A tyrosine on a loop of NrdH, a glutaredoxin-like protein from Microbacterium, marks the site this nanobody addresses, along with a neighboring helix, a strand and the target's N-terminal segment.

Target sequence: MSLPSHLTAPPSGDITVWTKPSCVQCTAVKRRLTEAGVPFTERDLTAEEHESDLEYFRKLGYRSAPITAHGAVAVPGFVPAEIDRIIAAWRAEKDAEVGA

Starting nanobody: QVQLVESGGGLVQAGGSLRLSCAASGYTYGIAMMGWFRQAPGKEREGVAAMTRRDSDTLYADSVKGRFTISRDKGKNTVYLQMDSLKPEDTATYYCAAVQLDYSRVLTFHWGQGTQVTVSS

Folding the sequences together gives this model.
């Protein structure tokens, strides 16, 4: 069993959303990101290639999707305020890159 | 603020052993998982080992399984990585990591400054 490498990456980059089929809250998170114009990578927790991601989150006590992450932060479920904080953090990172 | 301090790195011959230590200090409530990742020059970070506060809840990279053992001090936020049968491929900077879960169930990931492990042939 391998540790999820993307959870050990530096705290910059794209947003990742872990999802599963037939998941209303997953749809809600993806929709909020799409409407905000924010790119993200989707990882299906039921896919064989993501079995290590599922085991990792289960050990943390997370048993359901969605899980949304940016940099050093991950949030479970669809909590609009938390998704908006992730969006704001992503935008601030992009603004800092441009303003440098 | 969680602060992580690694120690125990060094230079060792292939086939040798090292034991890494990591102590967490500062605001350490809610640490749900601690572990190790490593990065060699020009390579991506690789997760090595992790454990929850339950002794039997461990995870290992396939490349180290059977050679490395993660453990912790009971009742403390200190984890160890016992590295046996070391290979030149294990040469990397090793970072301690902690996963903190707050009251709102948000995860925050913390990393230390790293300790160098060099395995010579």
């Amino acid at each position: 069993m391998s540790l999820p490498s993307h959870l050990t990456a530096p705290p910059s980059g794209d947003i990742t959303v872990w999802t599963k089929p037939s998941c209303v809250q997953c749809t809600a998170v993806k929709r909020r990101l799409t409407e905000a114009g924010v790119p993200f990578t989707e990882r299906d927790l039921t896919a064989e290639e993501h079995e290590s991601d599922l085991e990792y989150f289960r050990k943390l006590g997370y048993r359901s999707a969605p899980i949304t992450a940016h940099g050093a932060v991950a949030v479970p479920g669809f909590v609009p305020a938390e998704i908006d904080r992730i969006i704001a953090a992503w935008r601030a990172e992009k603004d800092a890159e441009v303003g440098a | 603020q969680v602060q992580l301090v690694e120690s125990g790195g060094g230079l060792v011959q292939a086939g040798g052993s090292l034991r890494l230590s990591c102590a967490a200090s500062g605001y350490t409530y809610g640490i749900a998982m601690m572990g190790w990742f490593r990065q060699a020059p020009g390579k991506e970070r690789e997760g090595v080992a992790a454990m929850t506060r339950r002794d039997s809840d461990t995870l290992y990279a396939d490349s180290v399984k059977g050679r490395f053992t993660i453990s912790r001090d009971k009742g403390k936020n200190t984890v160890y990585l016992q590295m046996d049968s070391l290979k030149p491929e294990d040469t990397a900077t090793y970072y301690c990591a902690a996963v903190q879960l707050d009251y709102s169930r948000v995860l925050t990931f913390h990393w230390g400054q790293g300790t160098q492990v060099t395995v010579s042939s």

Every structure and outcome here reflects a prediction model's view of the interface, and none comes from an experiment. Numbering runs sequentially along each chain, without an antibody scheme. All mutations are in the binder and are made on the template, the best design so far.

## Leu101 and Ser104

In CDR3, Leu101 rests against target Tyr62, while Ser104 has no steady partner. Would the Leu101→Phe, Ser104→Tyr mutant be preferred over the template?

No, the template is predicted to bind far better. The mutant cannot be placed reliably, so contacts do not reveal which aromatic ring is responsible.

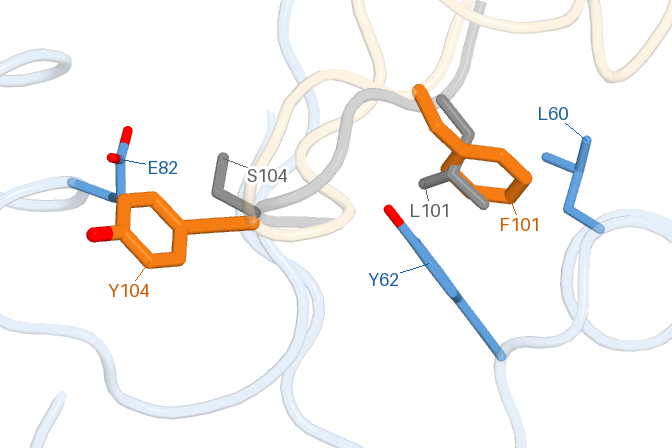
Leu101→Phe and Ser104→Tyr, with old side chains gray, new ones orange, and target Leu60, Tyr62 and Glu82 blue. Dashes in these pictures mark polar contacts in a single prediction; the description keeps to bonds found in a majority of the models.

## Arg53 and Val106

Arg53 in CDR2 makes no lasting contact, and Val106 in CDR3 touches target Val75. How do Arg53→Leu and Val106→Ile change affinity?

They raise predicted affinity, and this mutant becomes the template. Ile106 keeps target Val75 and also reaches Glu82, while Leu53 stays unengaged. The longer side chain at 106 may cover the surface better, though neither mutation is tested alone.

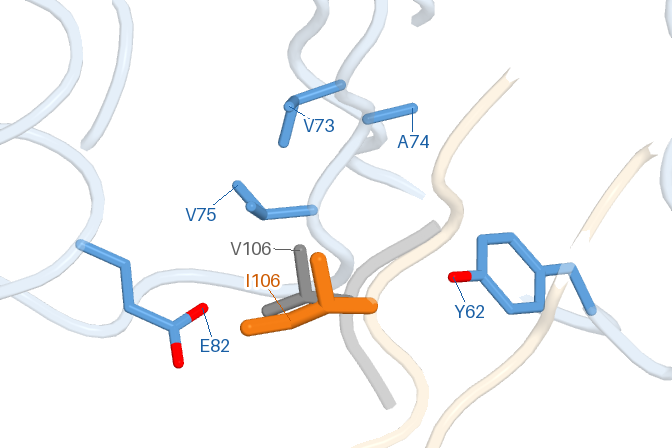
Val106→Ile beside target Val73, Val75 and Glu82.

## Thr52 and Asp57

Both CDR2 residues touch target Lys59, Asp57 through a salt bridge. Do Thr52→Gln and Asp57→Tyr improve affinity?

No, predicted affinity drops sharply. Gln52 hydrogen-bonds to the backbone of target Lys59, and Tyr57 meets that lysine and Met1. Binder Asp55 takes over the salt bridge, but CDR3 loses its bond to target Gly61, suggesting that the bulkier pair unsettles the wider fit.

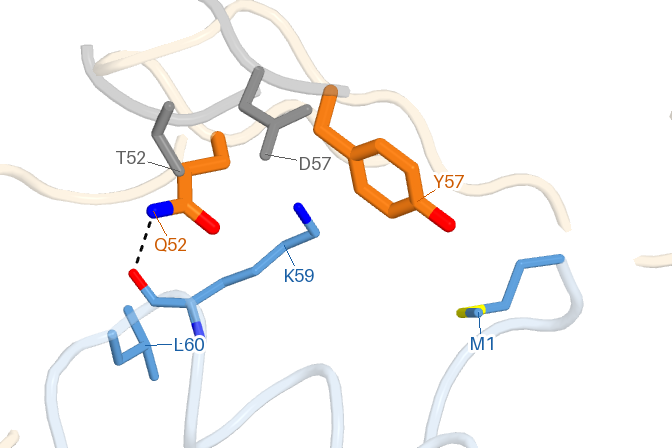
Thr52→Gln and Asp57→Tyr with target Met1, Lys59 and Leu60.

## Leu107

This CDR3 leucine touches target Leu60, Tyr62 and Ala74, pairing backbones with the last. Does Leu107→Ala make a better or a worse binder?

A better one, by prediction, and it becomes the template. Ala107 keeps the pairing and adds a hydrogen bond from its backbone to target Tyr62. Binder Leu101 now reaches target Leu60, and binder Met33 reaches target Lys59. A small side chain probably lets the loop settle closer.

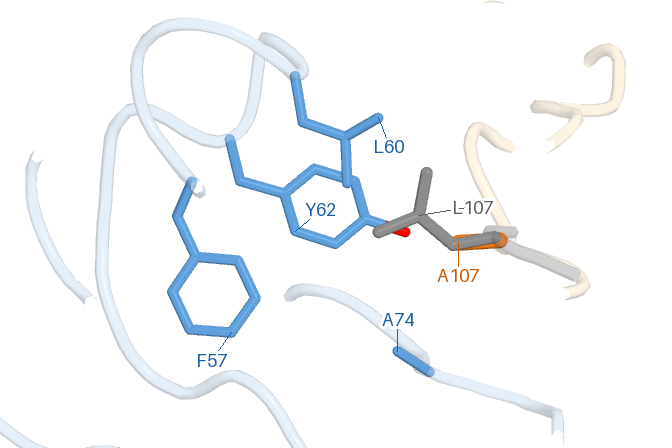
Leu107→Ala among target Phe57, Leu60, Tyr62 and Ala74.

## Asp57, Thr58 and Leu59

In CDR2, Asp57 pairs with target Lys59, Thr58 grazes it, and Leu59 lies against target Leu3, Glu55, Tyr56 and Lys59. Would a mutant with Asp57→Ile, Thr58→Asn and Leu59→Tyr be preferred?

No, the template is expected to bind better. Ile57 only brushes the target, Asn58 pairs backbones with target Met1, and Tyr59 leaves the helix for target Met1 through Pro4. These terminal contacts seem a poor exchange for the hold on the helix.

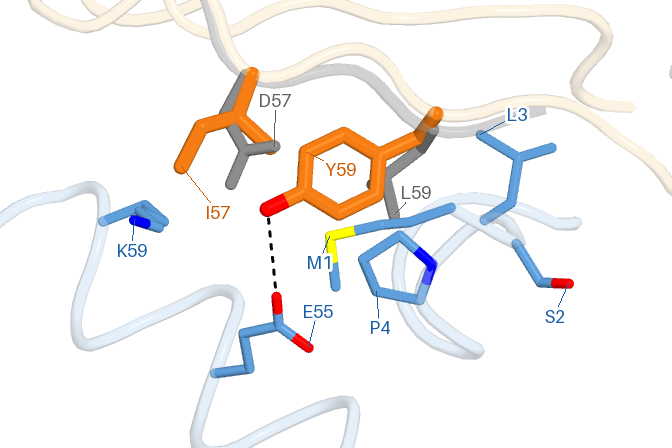
Leu59→Tyr and Asp57→Ile near target Met1, Leu3, Glu55 and Lys59, with the old binder laid onto the new pose.

## Asp57, Leu59 and Ala107

Asp57 and Leu59 hold the target helix, while the Ala107 backbone bonds to target Tyr62 and Ala74. How do Asp57→Ala, Leu59→Ser and Ala107→Trp change affinity?

They lower predicted affinity greatly, and no dependable binding mode emerges. Lost helix contacts and crowding at 107 could both contribute.

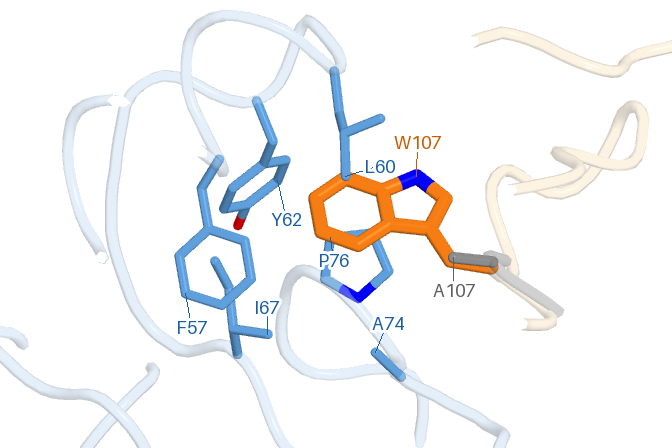
Ala107→Trp with target Phe57, Leu60, Tyr62 and Ala74.

## Arg105, Thr108 and Phe109

In CDR3, Arg105 hydrogen-bonds to target Gly61 and Tyr62, Thr108 grazes target Ala72, and Phe109 nestles against target Leu7, Tyr56 and Ala72. Do Arg105→Phe, Thr108→Gly and Phe109→Leu improve affinity?

No, computed affinity falls steeply. The mutant's placement is too uncertain to explain why, though losing the ring at 109 or loosening the backbone with glycine might matter.

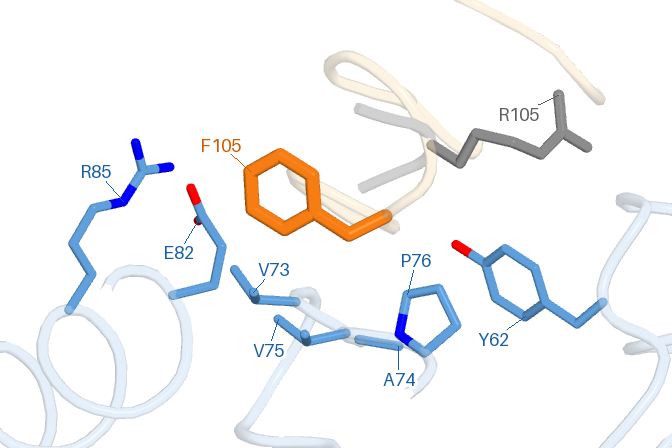
Arg105→Phe near target Tyr62, Val75, Pro76 and Glu82.

## Ser56

This CDR2 serine has no steady contact with the target. Does Ser56→Asp make a better or a worse binder?

Neither; predicted binding stays comparable, and the template is kept. Asp56 also finds no partner, so its charge probably goes unused.

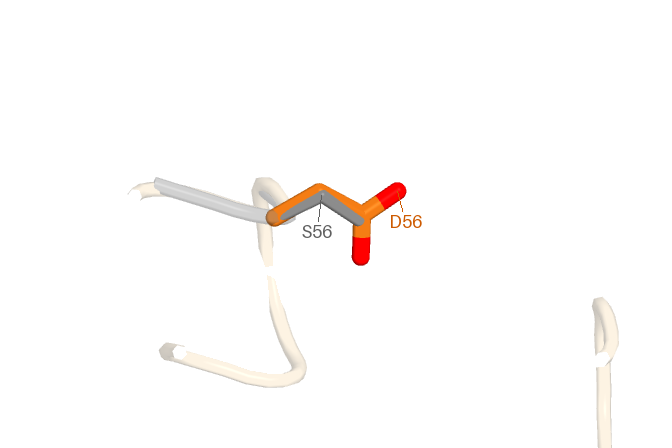
Ser56→Asp, with no target residue close enough to draw.

## Arg105

The Arg105 side chain bonds to the backbone of target Gly61, and its own backbone bonds to target Tyr62. Would Arg105→Gly be preferred?

No, neither is predicted to bind better, so arginine stays. Gly105 keeps only the Tyr62 bond, and binder Phe109 loses target Tyr56. The arginine side chain apparently adds little.

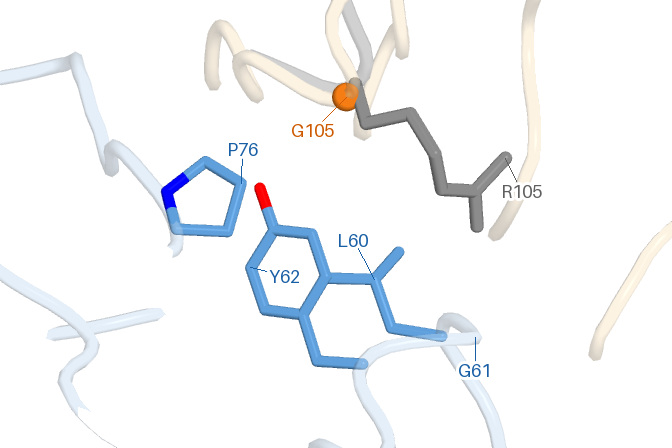
Arg105→Gly beside target Leu60, Gly61, Tyr62 and Pro76.

## Leu101 and Ile106

Leu101 covers target Leu60 and Tyr62, and Ile106 meets target Val75 and Glu82. How do Leu101→Arg and Ile106→Val change affinity?

They lower modelled affinity. All those partners remain, and Arg101 adds a bond to the backbone of target Leu60, so the contacts do not explain the loss. Placing a charge on a nonpolar patch is one possible cost.

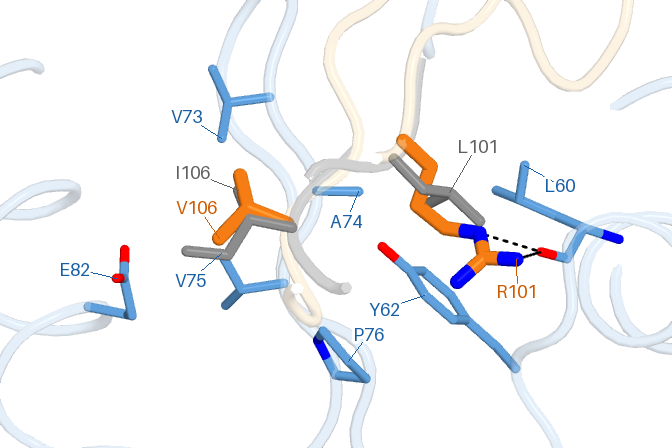
Leu101→Arg and Ile106→Val with target Leu60, Tyr62, Val75 and Glu82.

## Ala107

Ala107 engages target Tyr62 and Ala74 through its backbone. Does Ala107→Tyr improve affinity?

No, predicted affinity drops a long way. The ring touches target Phe57, Leu60, Tyr62 and Ala74, but the hydrogen bond to Tyr62 disappears. Binder Leu101 and Phe109 also lose target Leu60 and Tyr56, respectively. Bulk here probably props the loop away from the surface.

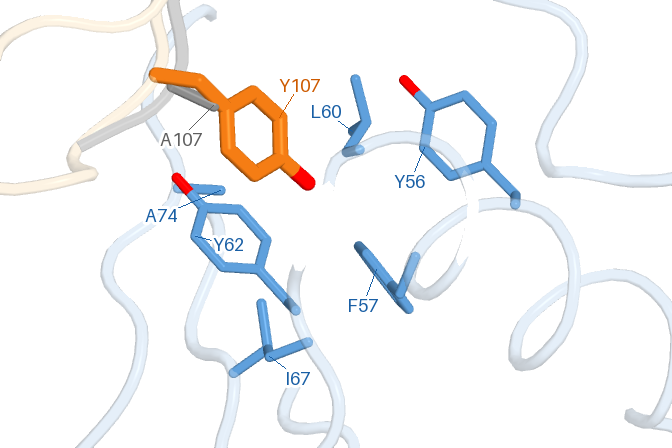
Ala107→Tyr among target Phe57, Leu60, Tyr62 and Ala74.

## Leu59 and Ala107

Leu59 spans target Leu3 and the helix, and Ala107 bonds to target Tyr62 and Ala74. Do Leu59→Ile and Ala107→Asn make a better or a worse binder?

A far worse one, by prediction, with no trustworthy pose. Altered branching at 59 or a polar amide in the nonpolar surroundings of 107 could be responsible.

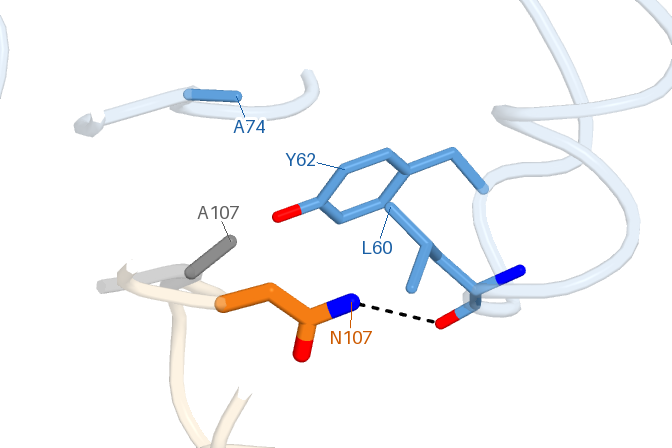
Ala107→Asn beside target Leu60, Tyr62 and Ala74.

## Asp57, Arg105 and Phe109

Asp57 pairs with target Lys59, Arg105 bonds to target Gly61 and Tyr62, and Phe109 meets target Leu7, Tyr56 and Ala72. Would a mutant with Asp57→Gln, Arg105→Leu and Phe109→Lys be preferred?

No, the template is predicted to bind far better. No reliable complex emerges, perhaps because the mutant removes a paired charge and puts another in a hydrophobic spot.

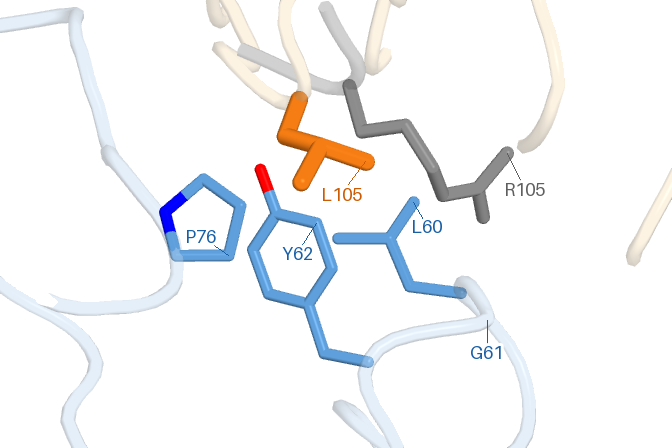
Arg105→Leu near target Gly61, Tyr62 and Pro76, with the mutant laid onto the template's pose.

## Leu59 and Ala107 again

Leu59 leans on target Leu3 and the helix, while Ala107 pairs backbones with target Ala74. How do Leu59→Phe and Ala107→Pro change affinity?

They lower computed affinity severely, leaving the pose uncertain. Proline lacks a backbone NH and may disrupt the pairing, though the larger ring at 59 could share the blame.

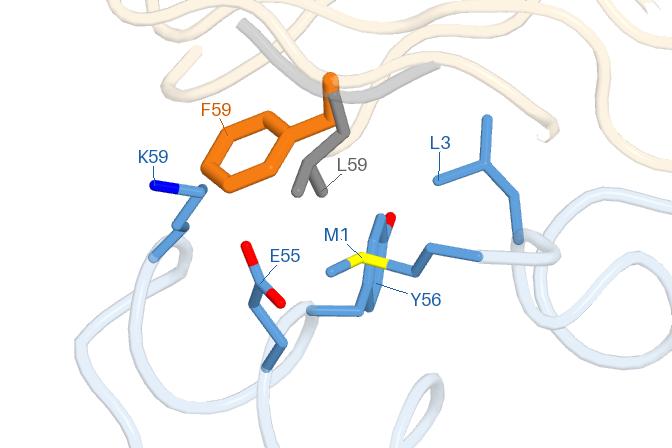
Leu59→Phe near target Leu3, Glu55, Tyr56 and Lys59, with the mutant laid onto the template's pose.

## Ala97, Ile106 and Ala107

In CDR3, Ala97 touches target Thr8, Ile106 meets target Val75 and Glu82, and Ala107 bonds to target Tyr62 and Ala74. Do Ala97→Thr, Ile106→Lys and Ala107→Leu improve affinity?

No, predicted affinity drops. Lys106 gains a salt bridge with target Glu82, but Thr97 has no steady partner and Leu107 forfeits the Tyr62 hydrogen bond. The returning leucine is a likely cost, since alanine has already outperformed it.

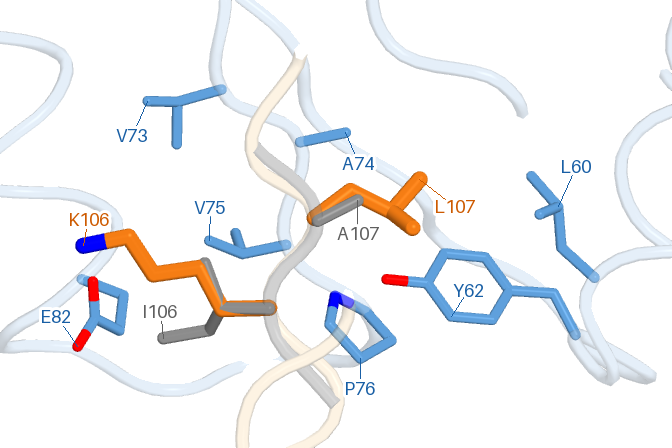
Ile106→Lys and Ala107→Leu with target Tyr62, Ala74, Val75 and Glu82.

## Ile106 and Phe109

Ile106 lies against target Val75 and Glu82, and Phe109 against target Leu7, Tyr56 and Ala72. Do Ile106→Met and Phe109→Trp make a better or a worse binder?

A much worse one, as modelled. Met106 trades target Glu82 for Val73 and Arg85, Trp109 adds a hydrogen bond to target Tyr56, and binder Val99 loses target Leu60. The new shapes may strain the loop, but the contacts hardly explain so large a loss.

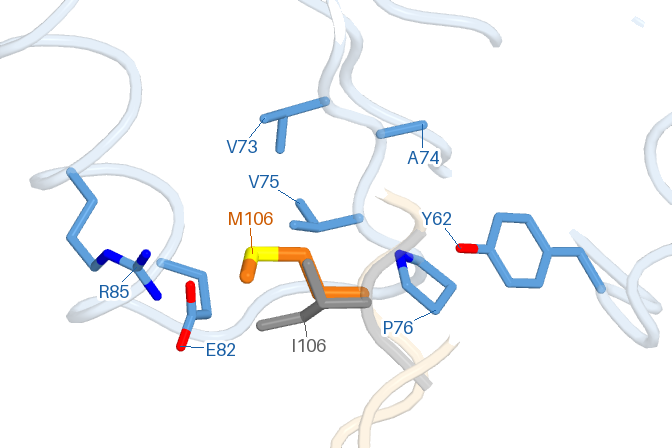
Ile106→Met beside target Val73, Val75, Glu82 and Arg85.

## Ser104, Arg105 and Phe109

Ser104 skims target Pro76, Arg105 bonds to target Gly61 and Tyr62, and Phe109 covers target Leu7, Tyr56 and Ala72. Would a mutant with Ser104→Pro, Arg105→Ile and Phe109→Arg be preferred?

No, the template is expected to bind far better, and the mutant finds no convincing position. Charge at the hydrophobic 109 site is a plausible cause, as is a loop stiffened by proline.

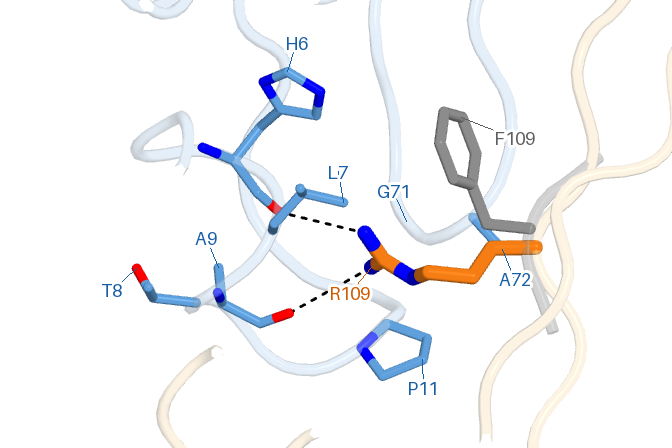
Phe109→Arg near target Leu7, Thr8, Pro11 and Ala72.

## Ala97, Ser104 and Thr108

Ala97 touches target Thr8, while Ser104 and Thr108 only graze target Pro76 and Ala72, respectively. How do Ala97→Thr, Ser104→Asn and Thr108→Arg change affinity?

They raise predicted affinity, and this mutant becomes the template. Thr97 meets target Thr8, Asn104 skims target Pro76, and Arg108 brushes target Ala72 and Val73. Such similar contacts neither explain the gain nor single out a mutation.

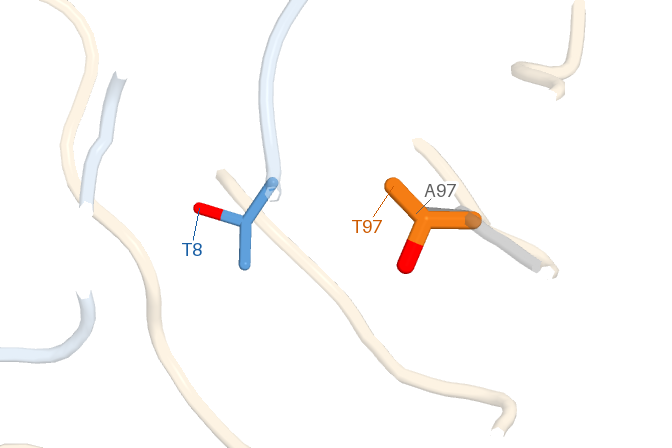
Ala97→Thr beside target Thr8.

## What the target favors

The best design carries Arg53→Leu, Ala97→Thr, Ser104→Asn, Val106→Ile, Leu107→Ala and Thr108→Arg. Its interface is confidently modelled, and it is predicted to bind far better than the starting nanobody.

Final sequence: QVQLVESGGGLVQAGGSLRLSCAASGYTYGIAMMGWFRQAPGKEREGVAAMTLRDSDTLYADSVKGRFTISRDKGKNTVYLQMDSLKPEDTATYYCTAVQLDYNRIARFHWGQGTQVTVSS

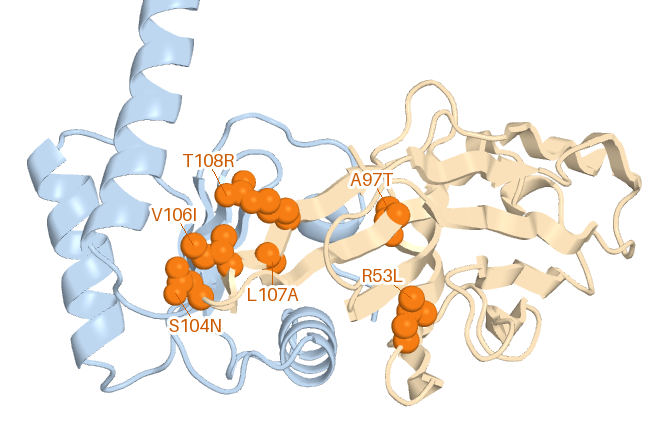
The final complex, with the target pale blue, the binder pale orange, and side chains that differ from the start as orange spheres.

The predictions favor a CDR3 whose backbone lies close along the target, with binder positions 107 and 109 bonded to target Ala74 and Ala72. The clearest preference is for alanine at 107, where leucine and tyrosine touch more of the target yet fare worse. By contrast, binder positions 56 and 105 each tolerate the one substitution tested alone.

Less certainly, because the mutations come in groups, the predictions favor binder Leu101 over target Leu60 and Tyr62, Ile106 against target Val75, and Phe109 beside target Leu7. In CDR2 they favor compact Thr52 and acidic Asp57 at target Lys59, with Leu59 on the helix. Binder framework residues Phe37, Arg45 and Trp111 hold the target's N-terminal segment and remain untested. The changes the predictions discourage are bulk at 107, charge at the hydrophobic positions, and giving up the helix contacts for new ones elsewhere.